# Side-chain changes in a nanobody directed at a serine/threonine-protein phosphatase

The binder covers a mostly helical patch on a eukaryotic serine/threonine-protein phosphatase, where aliphatic and aromatic side chains lie beside charged ones. It is a nanobody of 126 residues that meets this surface with its complementarity-determining regions (CDRs) and part of its framework.

Target sequence: MVDGELNVDSLITPLLEVQGCRPGKIVQMTEAEVRGLCIKSCEIFLSQPILLELEAPLKICGDIHGQYTDLLRLFEYGGFPREANYLFLGDYVDRGKQSLETICLLLAYKIKYPENFFLLRGNHECASINCIYGFYDKCKRRFNIKLWKTFTDCFNCLPIAAIVDEKIFCCHGGLSPDL

Starting binder sequence: QVQLVESGGGLVQAGGSLRLSCAASGRSFRVLIMGWYRQAPGKQRELVAAIDKDGDTIYGDFVKGRFTISRGNAKNTVYLQMNSLSVEDTAVYYCAALVIPDDVDQDFFAGAEIYWGQGTQVTVSS

Modelled complex:
Amino acid sequence: MVDGELNVDSLITPLLEVQGCRPGKIVQMTEAEVRGLCIKSCEIFLSQPILLELEAPLKICGDIHGQYTDLLRLFEYGGFPREANYLFLGDYVDRGKQSLETICLLLAYKIKYPENFFLLRGNHECASINCIYGFYDKCKRRFNIKLWKTFTDCFNCLPIAAIVDEKIFCCHGGLSPDL
Amino acid sequence: QVQLVESGGGLVQAGGSLRLSCAASGRSFRVLIMGWYRQAPGKQRELVAAIDKDGDTIYGDFVKGRFTISRGNAKNTVYLQMNSLSVEDTAVYYCAALVIPDDVDQDFFAGAEIYWGQGTQVTVSS
Repeated sequence: MVDGELNVDSLITPLLEVQGCRPGKIVQMTEAEVRGLCIKSCEIFLSQPILLELEAPLKICGDIHGQYTDLLRLFEYGGFPREANYLFLGDYVDRGKQSLETICLLLAYKIKYPENFFLLRGNHECASINCIYGFYDKCKRRFNIKLWKTFTDCFNCLPIAAIVDEKIFCCHGGLSPDL
Repeated sequence: QVQLVESGGGLVQAGGSLRLSCAASGRSFRVLIMGWYRQAPGKQRELVAAIDKDGDTIYGDFVKGRFTISRGNAKNTVYLQMNSLSVEDTAVYYCAALVIPDDVDQDFFAGAEIYWGQGTQVTVSS
């Protein structure tokens, strides 16, 4: 099996095709494709520093929480990668309707534009939180528990913080006590 | 409206055991996943154990086989059997549940809500 030959454009295209559709429309992705995103993006995260050193211009984005329609609107306004460089501060999954589409598009863009697209680890990128806030259940129902564990391994590879222009320290705003 | 009620906490000697219980009550809901979190003073709330509607379980790394979550015969009831307790297990233990209304299709997550119990104190003395 040659899952390492994942073509991220073949995933990005259908992920973007729901732009303007009814919120919550499911994008068809196979387990092998999603696993490939996790494995390939984790290789990139491990090859890059845990403290990122980035330069402007850079669009800095806060919590998404599975709000896939909002993510698409953010890109419509700010430019799709690679029209702009992006730093996301974490909390990609849970609460919203489309955590799987959200995280898959973000990982696909990280794979496609590894030097122009950056993701930090938030509170919801850990098993302890996302088991009860919805991501576990979505992974299990749509795929299986093994894939949820694969996402957990991938999330453990995310960088913690970034420094922008040697001046601006960015990290996910403190751990929330709102469990 | 769903309510979670914990019981079974208390004071126990190191090496001892406790069994916590939690029951979810209310009208017209289904439980997707139910479990236990704990929070010691000055620490973050952390997962202890969870069990989903199919019986699959998740445990926090610190559990190391000492605790077992199970469903009871009574509807929407879970137990946490805690063995080999140590001082580090001292915390408030909170029951948590992810639920949906009976008439909502589980394949569509829009109606799922999280409920928390009031917490029950577990104190392990050396």

All structures and binding outcomes here are computed by a model, not measured. Numbering is sequential along each chain and follows no antibody convention. Each round modifies the best design so far, initially the starting binder, and is compared with it.

## Round 1: Asp56Gln

Asp56Gln is predicted to loosen the binder's hold on the target. Asp56, in CDR2, forms a salt bridge with target Lys140 and rests against Ile145. Glutamine stays polar but has no charge, which may explain the loss. The variant cannot be placed reliably on the target and is dropped.

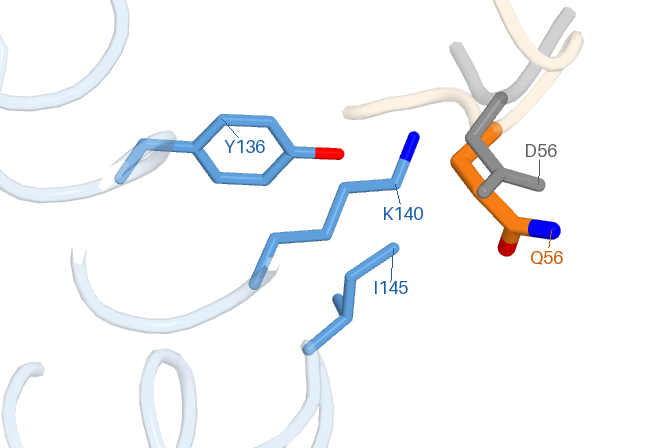
Asp56Gln with target Tyr136, Lys140 and Ile145, showing the old side chain in gray, the new one in orange and target residues in blue. Only one of the repeated predictions is pictured each time, with dashes for its possible hydrogen bonds; the description keeps to bonds found in a majority of the models.

## Round 2: Asp52Phe

Once Asp52Phe is in the sequence, predicted affinity is lower. Asp52 of CDR2 lies against target Tyr136, hydrogen-bonds to it and pairs with Lys140. A phenyl ring can supply neither polar interaction, a likely cause, although the variant's binding geometry is uncertain. Aspartate stays.

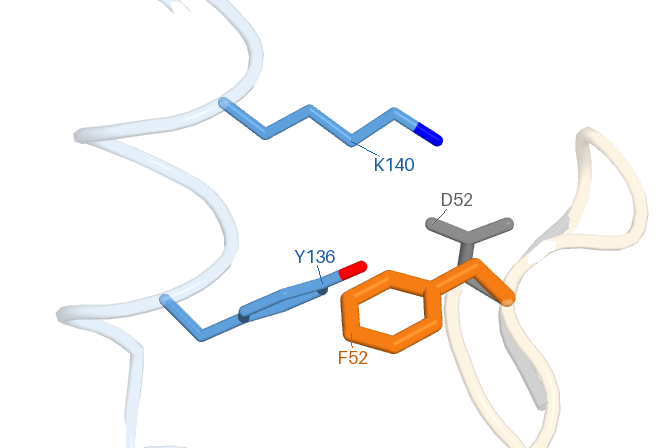
Asp52Phe, laid onto the earlier design's pose, with target Tyr136 and Lys140.

## Round 3: Leu98Trp

Against the best design so far, Leu98Trp gives weaker modelled binding. Leu98, in CDR3, only grazes target Ile132 and Gly134. The much larger indole may not fit there, but no dependable model of the complex is available to confirm crowding. The change is discarded.

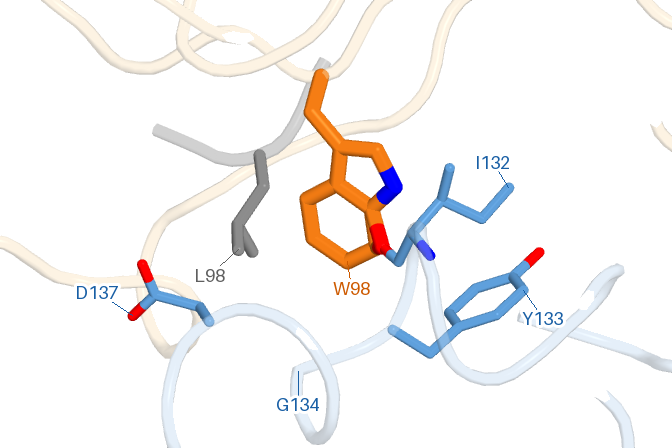
Leu98Trp with target Ile132, Tyr133, Gly134 and Asp137.

## Round 4: Asp54Ala/Gln106Met

Given Asp54Ala/Gln106Met, the model expects diminished binding. Asp54 of CDR2 forms a salt bridge with target Lys140, while Gln106 of CDR3 leans on target Arg141 and makes a backbone hydrogen bond to it. Alanine cannot keep the salt bridge, but the new contacts are unresolved and either change could be responsible. Neither is kept.

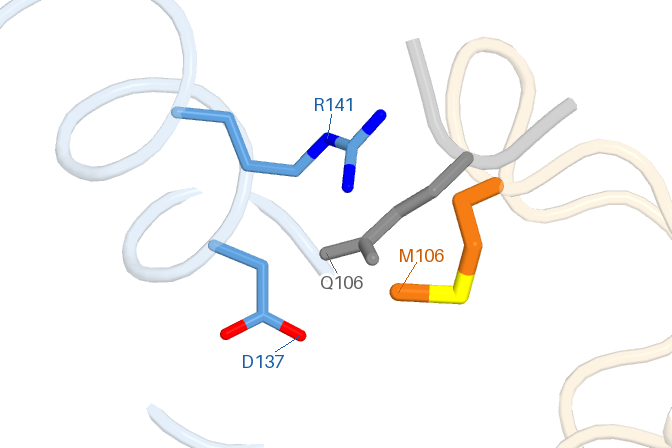
Gln106Met with target Asp137 and Arg141.

## Round 5: Asp56Phe

The computed consequence of Asp56Phe for complex formation is a loss. Phenylalanine could in principle cover target Ile145, which the CDR2 aspartate touches, but it gives up the charge that pairs with Lys140. No trustworthy bound arrangement emerges, and Asp56 remains.

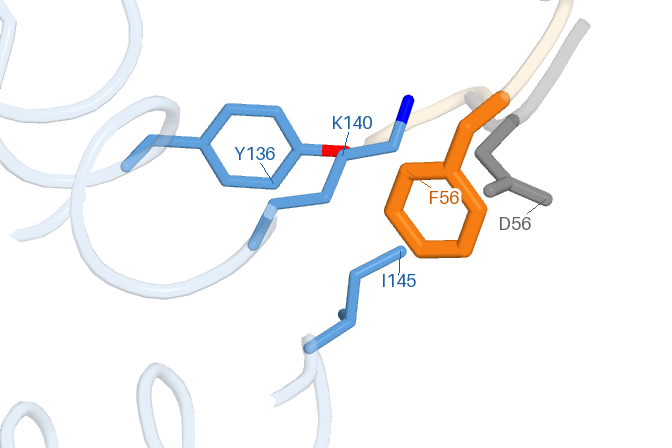
Asp56Phe with target Tyr136, Lys140 and Ile145.

## Round 6: Asp107Gln

Asp107Gln leaves the predicted hold on the target looser. Asp107, in CDR3, forms a salt bridge with target Arg141. A neutral amide is presumably a poorer partner for arginine, though the variant's placement is too uncertain to show its contacts. The change is dropped.

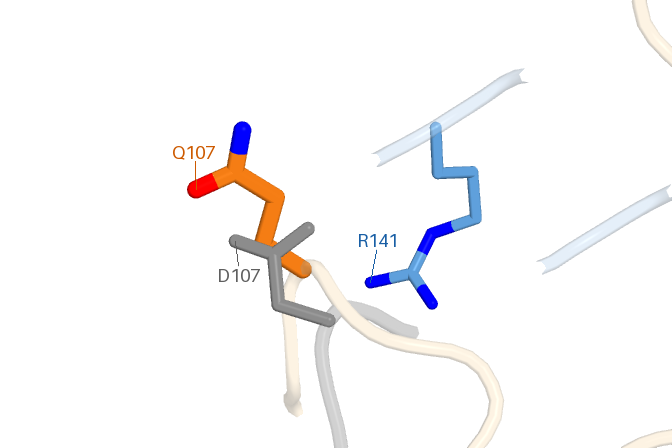
Asp107Gln, superposed on the earlier design's pose, with target Arg141.

## Round 7: Leu32Tyr/Asp52Ile

With Leu32Tyr/Asp52Ile in the sequence, affinity is expected to be lower. Leu32 of CDR1 only brushes target Asp137, whereas Asp52 engages target Tyr136 and Lys140. The variant has no well-defined binding mode. Loss of the carboxylate would fit round 2, but the tyrosine may also contribute, and both changes are set aside.

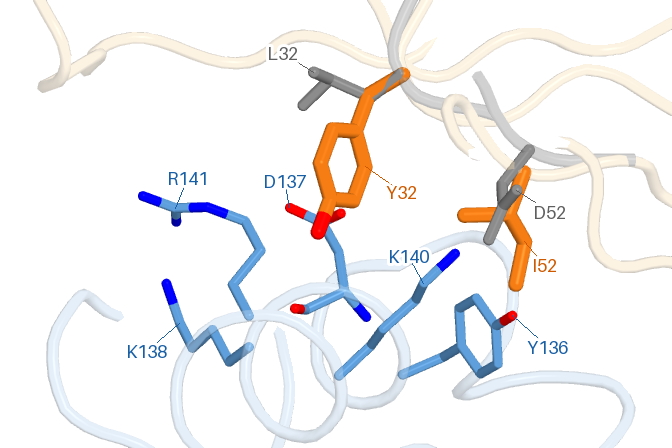
Leu32Tyr/Asp52Ile, laid onto the earlier design's pose, with target Tyr136, Asp137, Lys138, Lys140 and Arg141.

## Round 8: Ile58Val

Ile58Val and the best design so far are about equivalent in predicted binding. Ile58, in CDR2, sits against target Tyr136 and Trp148. Valine keeps both contacts and also touches Cys131, so a smaller branched hydrophobic residue appears adequate. With no clear advantage, it is not adopted.

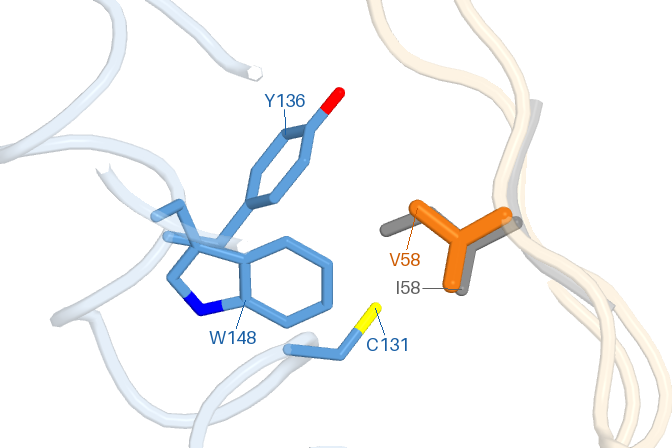
Ile58Val with target Cys131, Tyr136 and Trp148.

## Round 9: Asp107Tyr/Ile114Leu

For Asp107Tyr/Ile114Leu, the model expects reduced binding. Both positions are in CDR3: tyrosine removes the charge facing target Arg141, and leucine reshapes a side chain that lies on target Ile132 and Tyr133. The result agrees with round 6, but the complex is poorly determined and the two effects cannot be separated. Neither change is retained.

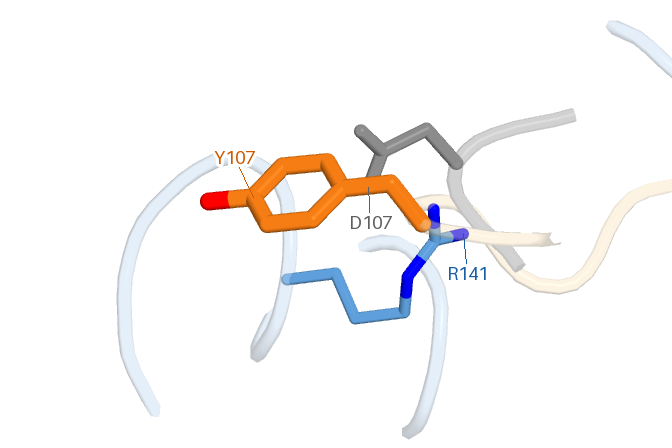
Asp107Tyr, overlaid on the earlier design's pose, with target Arg141.

## Round 10: Asp56Leu

Asp56Leu brings a predicted loss in complex formation. Leucine is branched like aspartate but cannot form its salt bridge to target Lys140, and the model again settles on no reliable arrangement. Together with glutamine and phenylalanine, this points to charge as the requirement. The starting binder remains the best design so far.

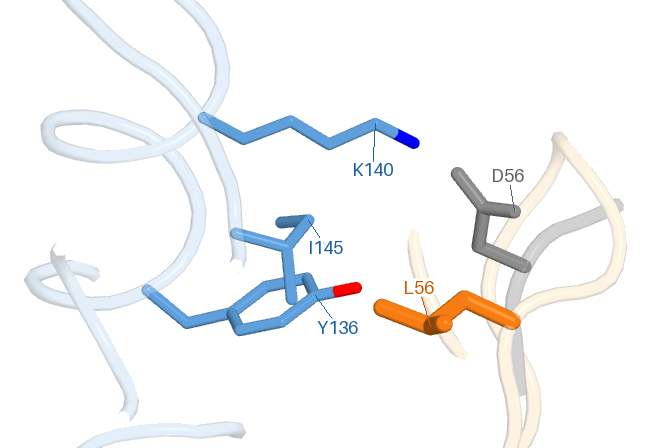
Asp56Leu with target Tyr136, Lys140 and Ile145.

## Round 11: Ala110Asp

Ala110Asp makes the modelled hold on the target far tighter. Ala110, in CDR3, simply rests against Lys97 in a target loop. Aspartate contacts both Gly96 and Lys97 and hydrogen-bonds to the Lys97 backbone. That bond, along with a negative charge near a lysine, plausibly anchors CDR3. The change is carried forward.

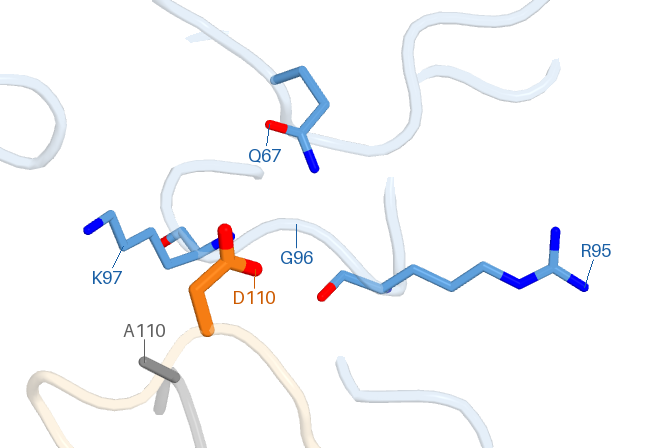
Ala110Asp with target Gln67, Arg95, Gly96 and Lys97.

## Round 12: Ile33Asn

Once Ile33Asn is introduced, computed affinity is far lower. Ile33 of CDR1 lies against target Ile132 and Tyr136. Asparagine instead hydrogen-bonds to target Asp137 and the Cys131 backbone, and binder Asp110 gains a salt bridge with target Lys97. These additions apparently fail to repay the lost hydrophobic contact, perhaps because polar groups must shed water to enter an interface. Ile33 stays.

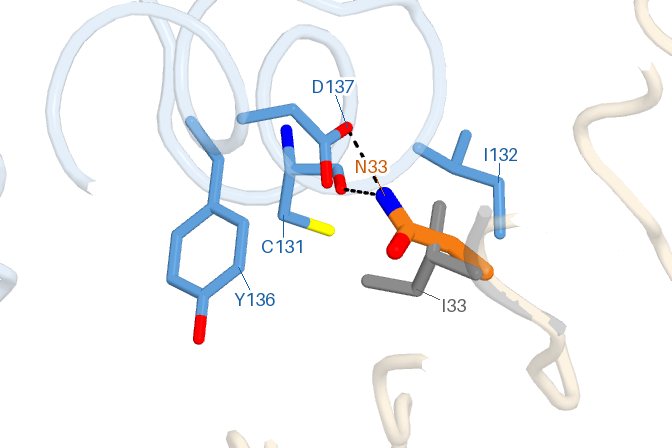
Ile33Asn with target Cys131, Ile132, Tyr136 and Asp137.

## Round 13: Ile33Met/Phe108Asp

Relative to the best design so far, Ile33Met/Phe108Asp is predicted to bind more strongly. Methionine keeps the contacts with target Ile132 and Tyr136 and also reaches Cys131. In CDR3, Phe108 hardly meets target Lys97, whereas Asp108 forms a salt bridge with it. Elsewhere, binder Phe109 gains contact with target Lys138, and binder Tyr37 loses its packing against target Ser128. Both changes seem suited to their surroundings, but neither is tested alone. They go forward together with Asp110.

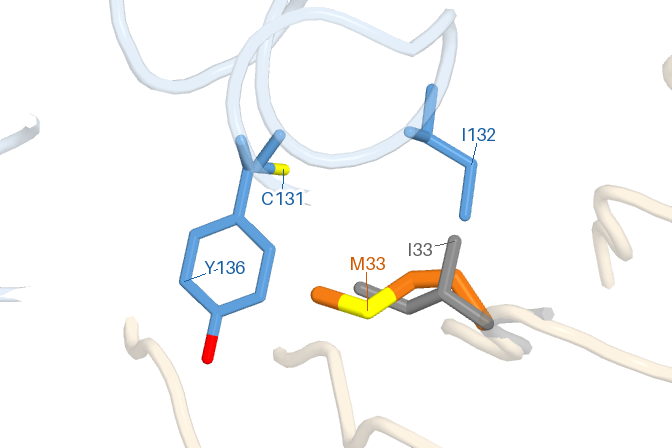
Ile33Met with target Cys131, Ile132 and Tyr136.

## Round 14: Asp56Trp

Given Asp56Trp, the model anticipates poorer binding. Tryptophan still touches target Ile145, but the salt bridge to Lys140 is gone. Hydrophobic contact thus seems no substitute for charge here, consistent with every earlier replacement of Asp56. The change is discarded.

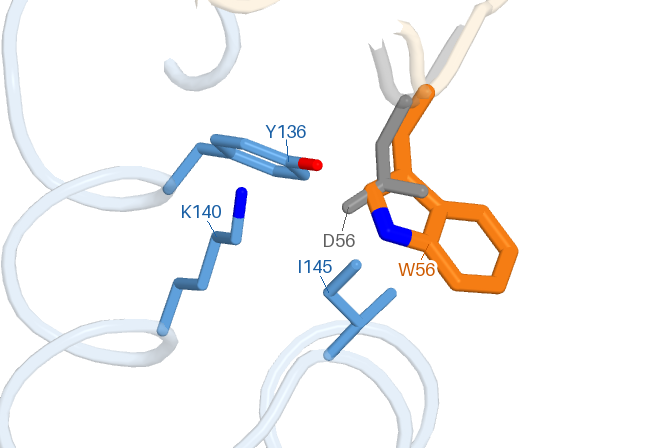
Asp56Trp with target Tyr136, Lys140 and Ile145.

## Round 15: Asp52Ile

The predicted effect of Asp52Ile on complex formation is a large loss. Isoleucine can neither hydrogen-bond to target Tyr136 nor pair with Lys140, and the variant cannot be positioned with any certainty. Now separated from Leu32Tyr, the change supports the inference that this site needs the aspartate's polar interactions. Asp52 is kept.

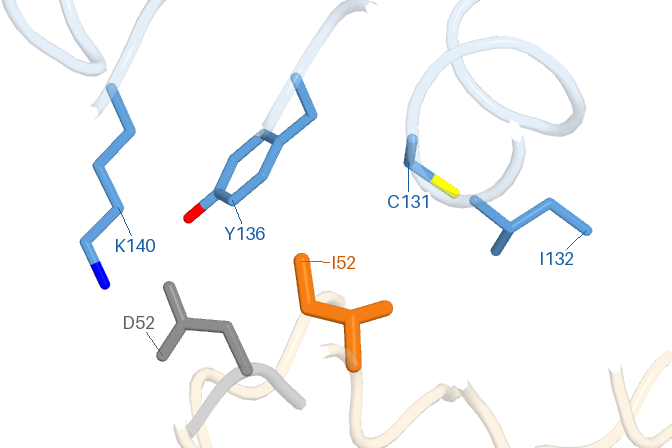
Asp52Ile with target Cys131, Ile132, Tyr136 and Lys140.

## Round 16: Met33Asp/Ile58Arg

Met33Asp/Ile58Arg is expected to loosen the binder's hold. Asp33 still touches target Ile132, but loses Cys131 and Tyr136 and sits near the like charge of Asp137. Arg58 stays against target Tyr136 and Trp148, exchanging packing on Cys131 for a hydrogen bond to its backbone. A penalty for polarity at position 33 would fit round 12, although the arginine's share is unknown. Both changes are dropped.

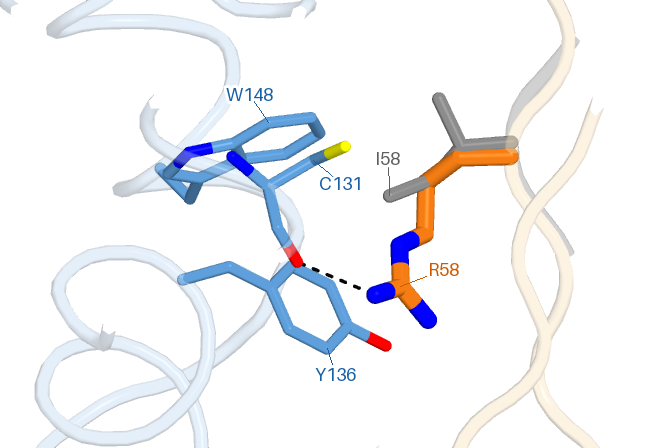
Ile58Arg with target Cys131, Tyr136 and Trp148.

## Round 17: Ala96Gln

With Ala96Gln in place, predicted affinity is higher. Ala96, at the base of CDR3, scarcely reaches target Ile132, while the longer glutamine lies against it and the binder shifts. Framework Tyr37 regains its packing on target Ser128, and framework Leu47 adds a backbone hydrogen bond to the same serine. Target Ile132 gains binder Phe109 but loses Met33 and Tyr37, and binder Asp52 no longer rests on target Tyr136. The benefit may therefore reflect the whole rearrangement as well as the new side chain. The change is carried forward.

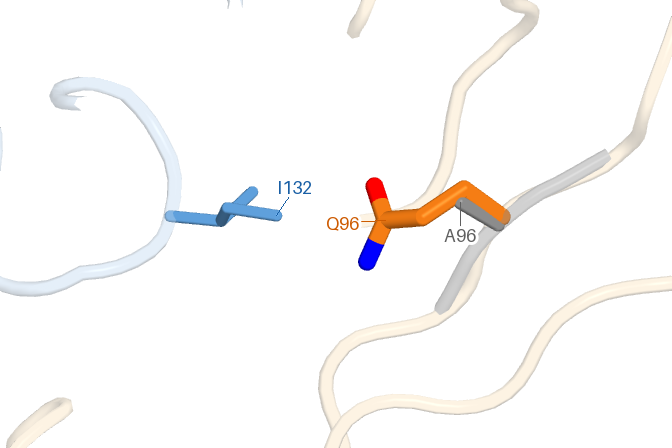
Ala96Gln with target Ile132, the old binder laid onto the new pose.

## Round 18: Ile114Ala

Compared with the best design so far, Ile114Ala gives roughly equivalent modelled binding. Ile114 of CDR3 contacts target Ile132 and Tyr133, whereas alanine only skims Ile132. The contacts do not explain why removing this packing costs so little. The change is not adopted.

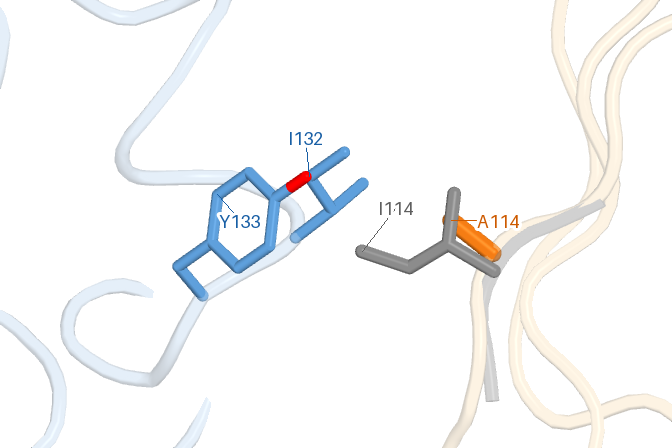
Ile114Ala with target Ile132 and Tyr133.

## Final design: Ile33Met/Ala96Gln/Phe108Asp/Ala110Asp

The best design of the series is that of round 17. Its predicted binding is far better than the starting binder's, and its interface is modelled with confidence.

Final binder sequence: QVQLVESGGGLVQAGGSLRLSCAASGRSFRVLMMGWYRQAPGKQRELVAAIDKDGDTIYGDFVKGRFTISRGNAKNTVYLQMNSLSVEDTAVYYCQALVIPDDVDQDDFDGAEIYWGQGTQVTVSS

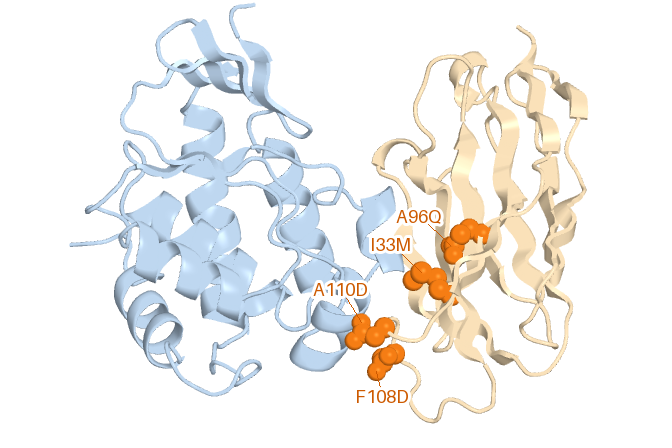
The whole final complex, with the target in pale blue, the binder in pale orange and the side chains that differ from the start as orange spheres.

## What the target wants from a binder

The predictions favor acidic side chains facing the target's basic residues. Binder Asp52, Asp54 and Asp56 gather around target Lys140, with Asp52 also hydrogen-bonded to Tyr136. The evidence is firmest at positions 52 and 56, since 54 is only changed in a pair. In CDR3, aspartate is favored at 107 and especially at 110, though their contacts vary between models. In the final complex, Asp107 makes a backbone hydrogen bond to target Arg141 and Asp110 pairs with target Lys138. Asp108 is less certain, because it is never isolated and its salt bridge is absent from that complex.

On the patch formed by target Cys131, Ile132, Tyr136 and Trp148, the predictions favor mostly nonpolar cover: methionine or isoleucine at binder position 33, and isoleucine or valine at 58. Glutamine is preferred to alanine at 96, where it reaches target Ile132. Binder Tyr37, Leu47 and Phe109 also line the interface but are not varied, and position 114 tolerates alanine.

The predictions argue against neutral replacements for binder Asp52, Asp56 or Asp107, against tryptophan at 98, and against a small polar residue at 33, even one that forms new hydrogen bonds.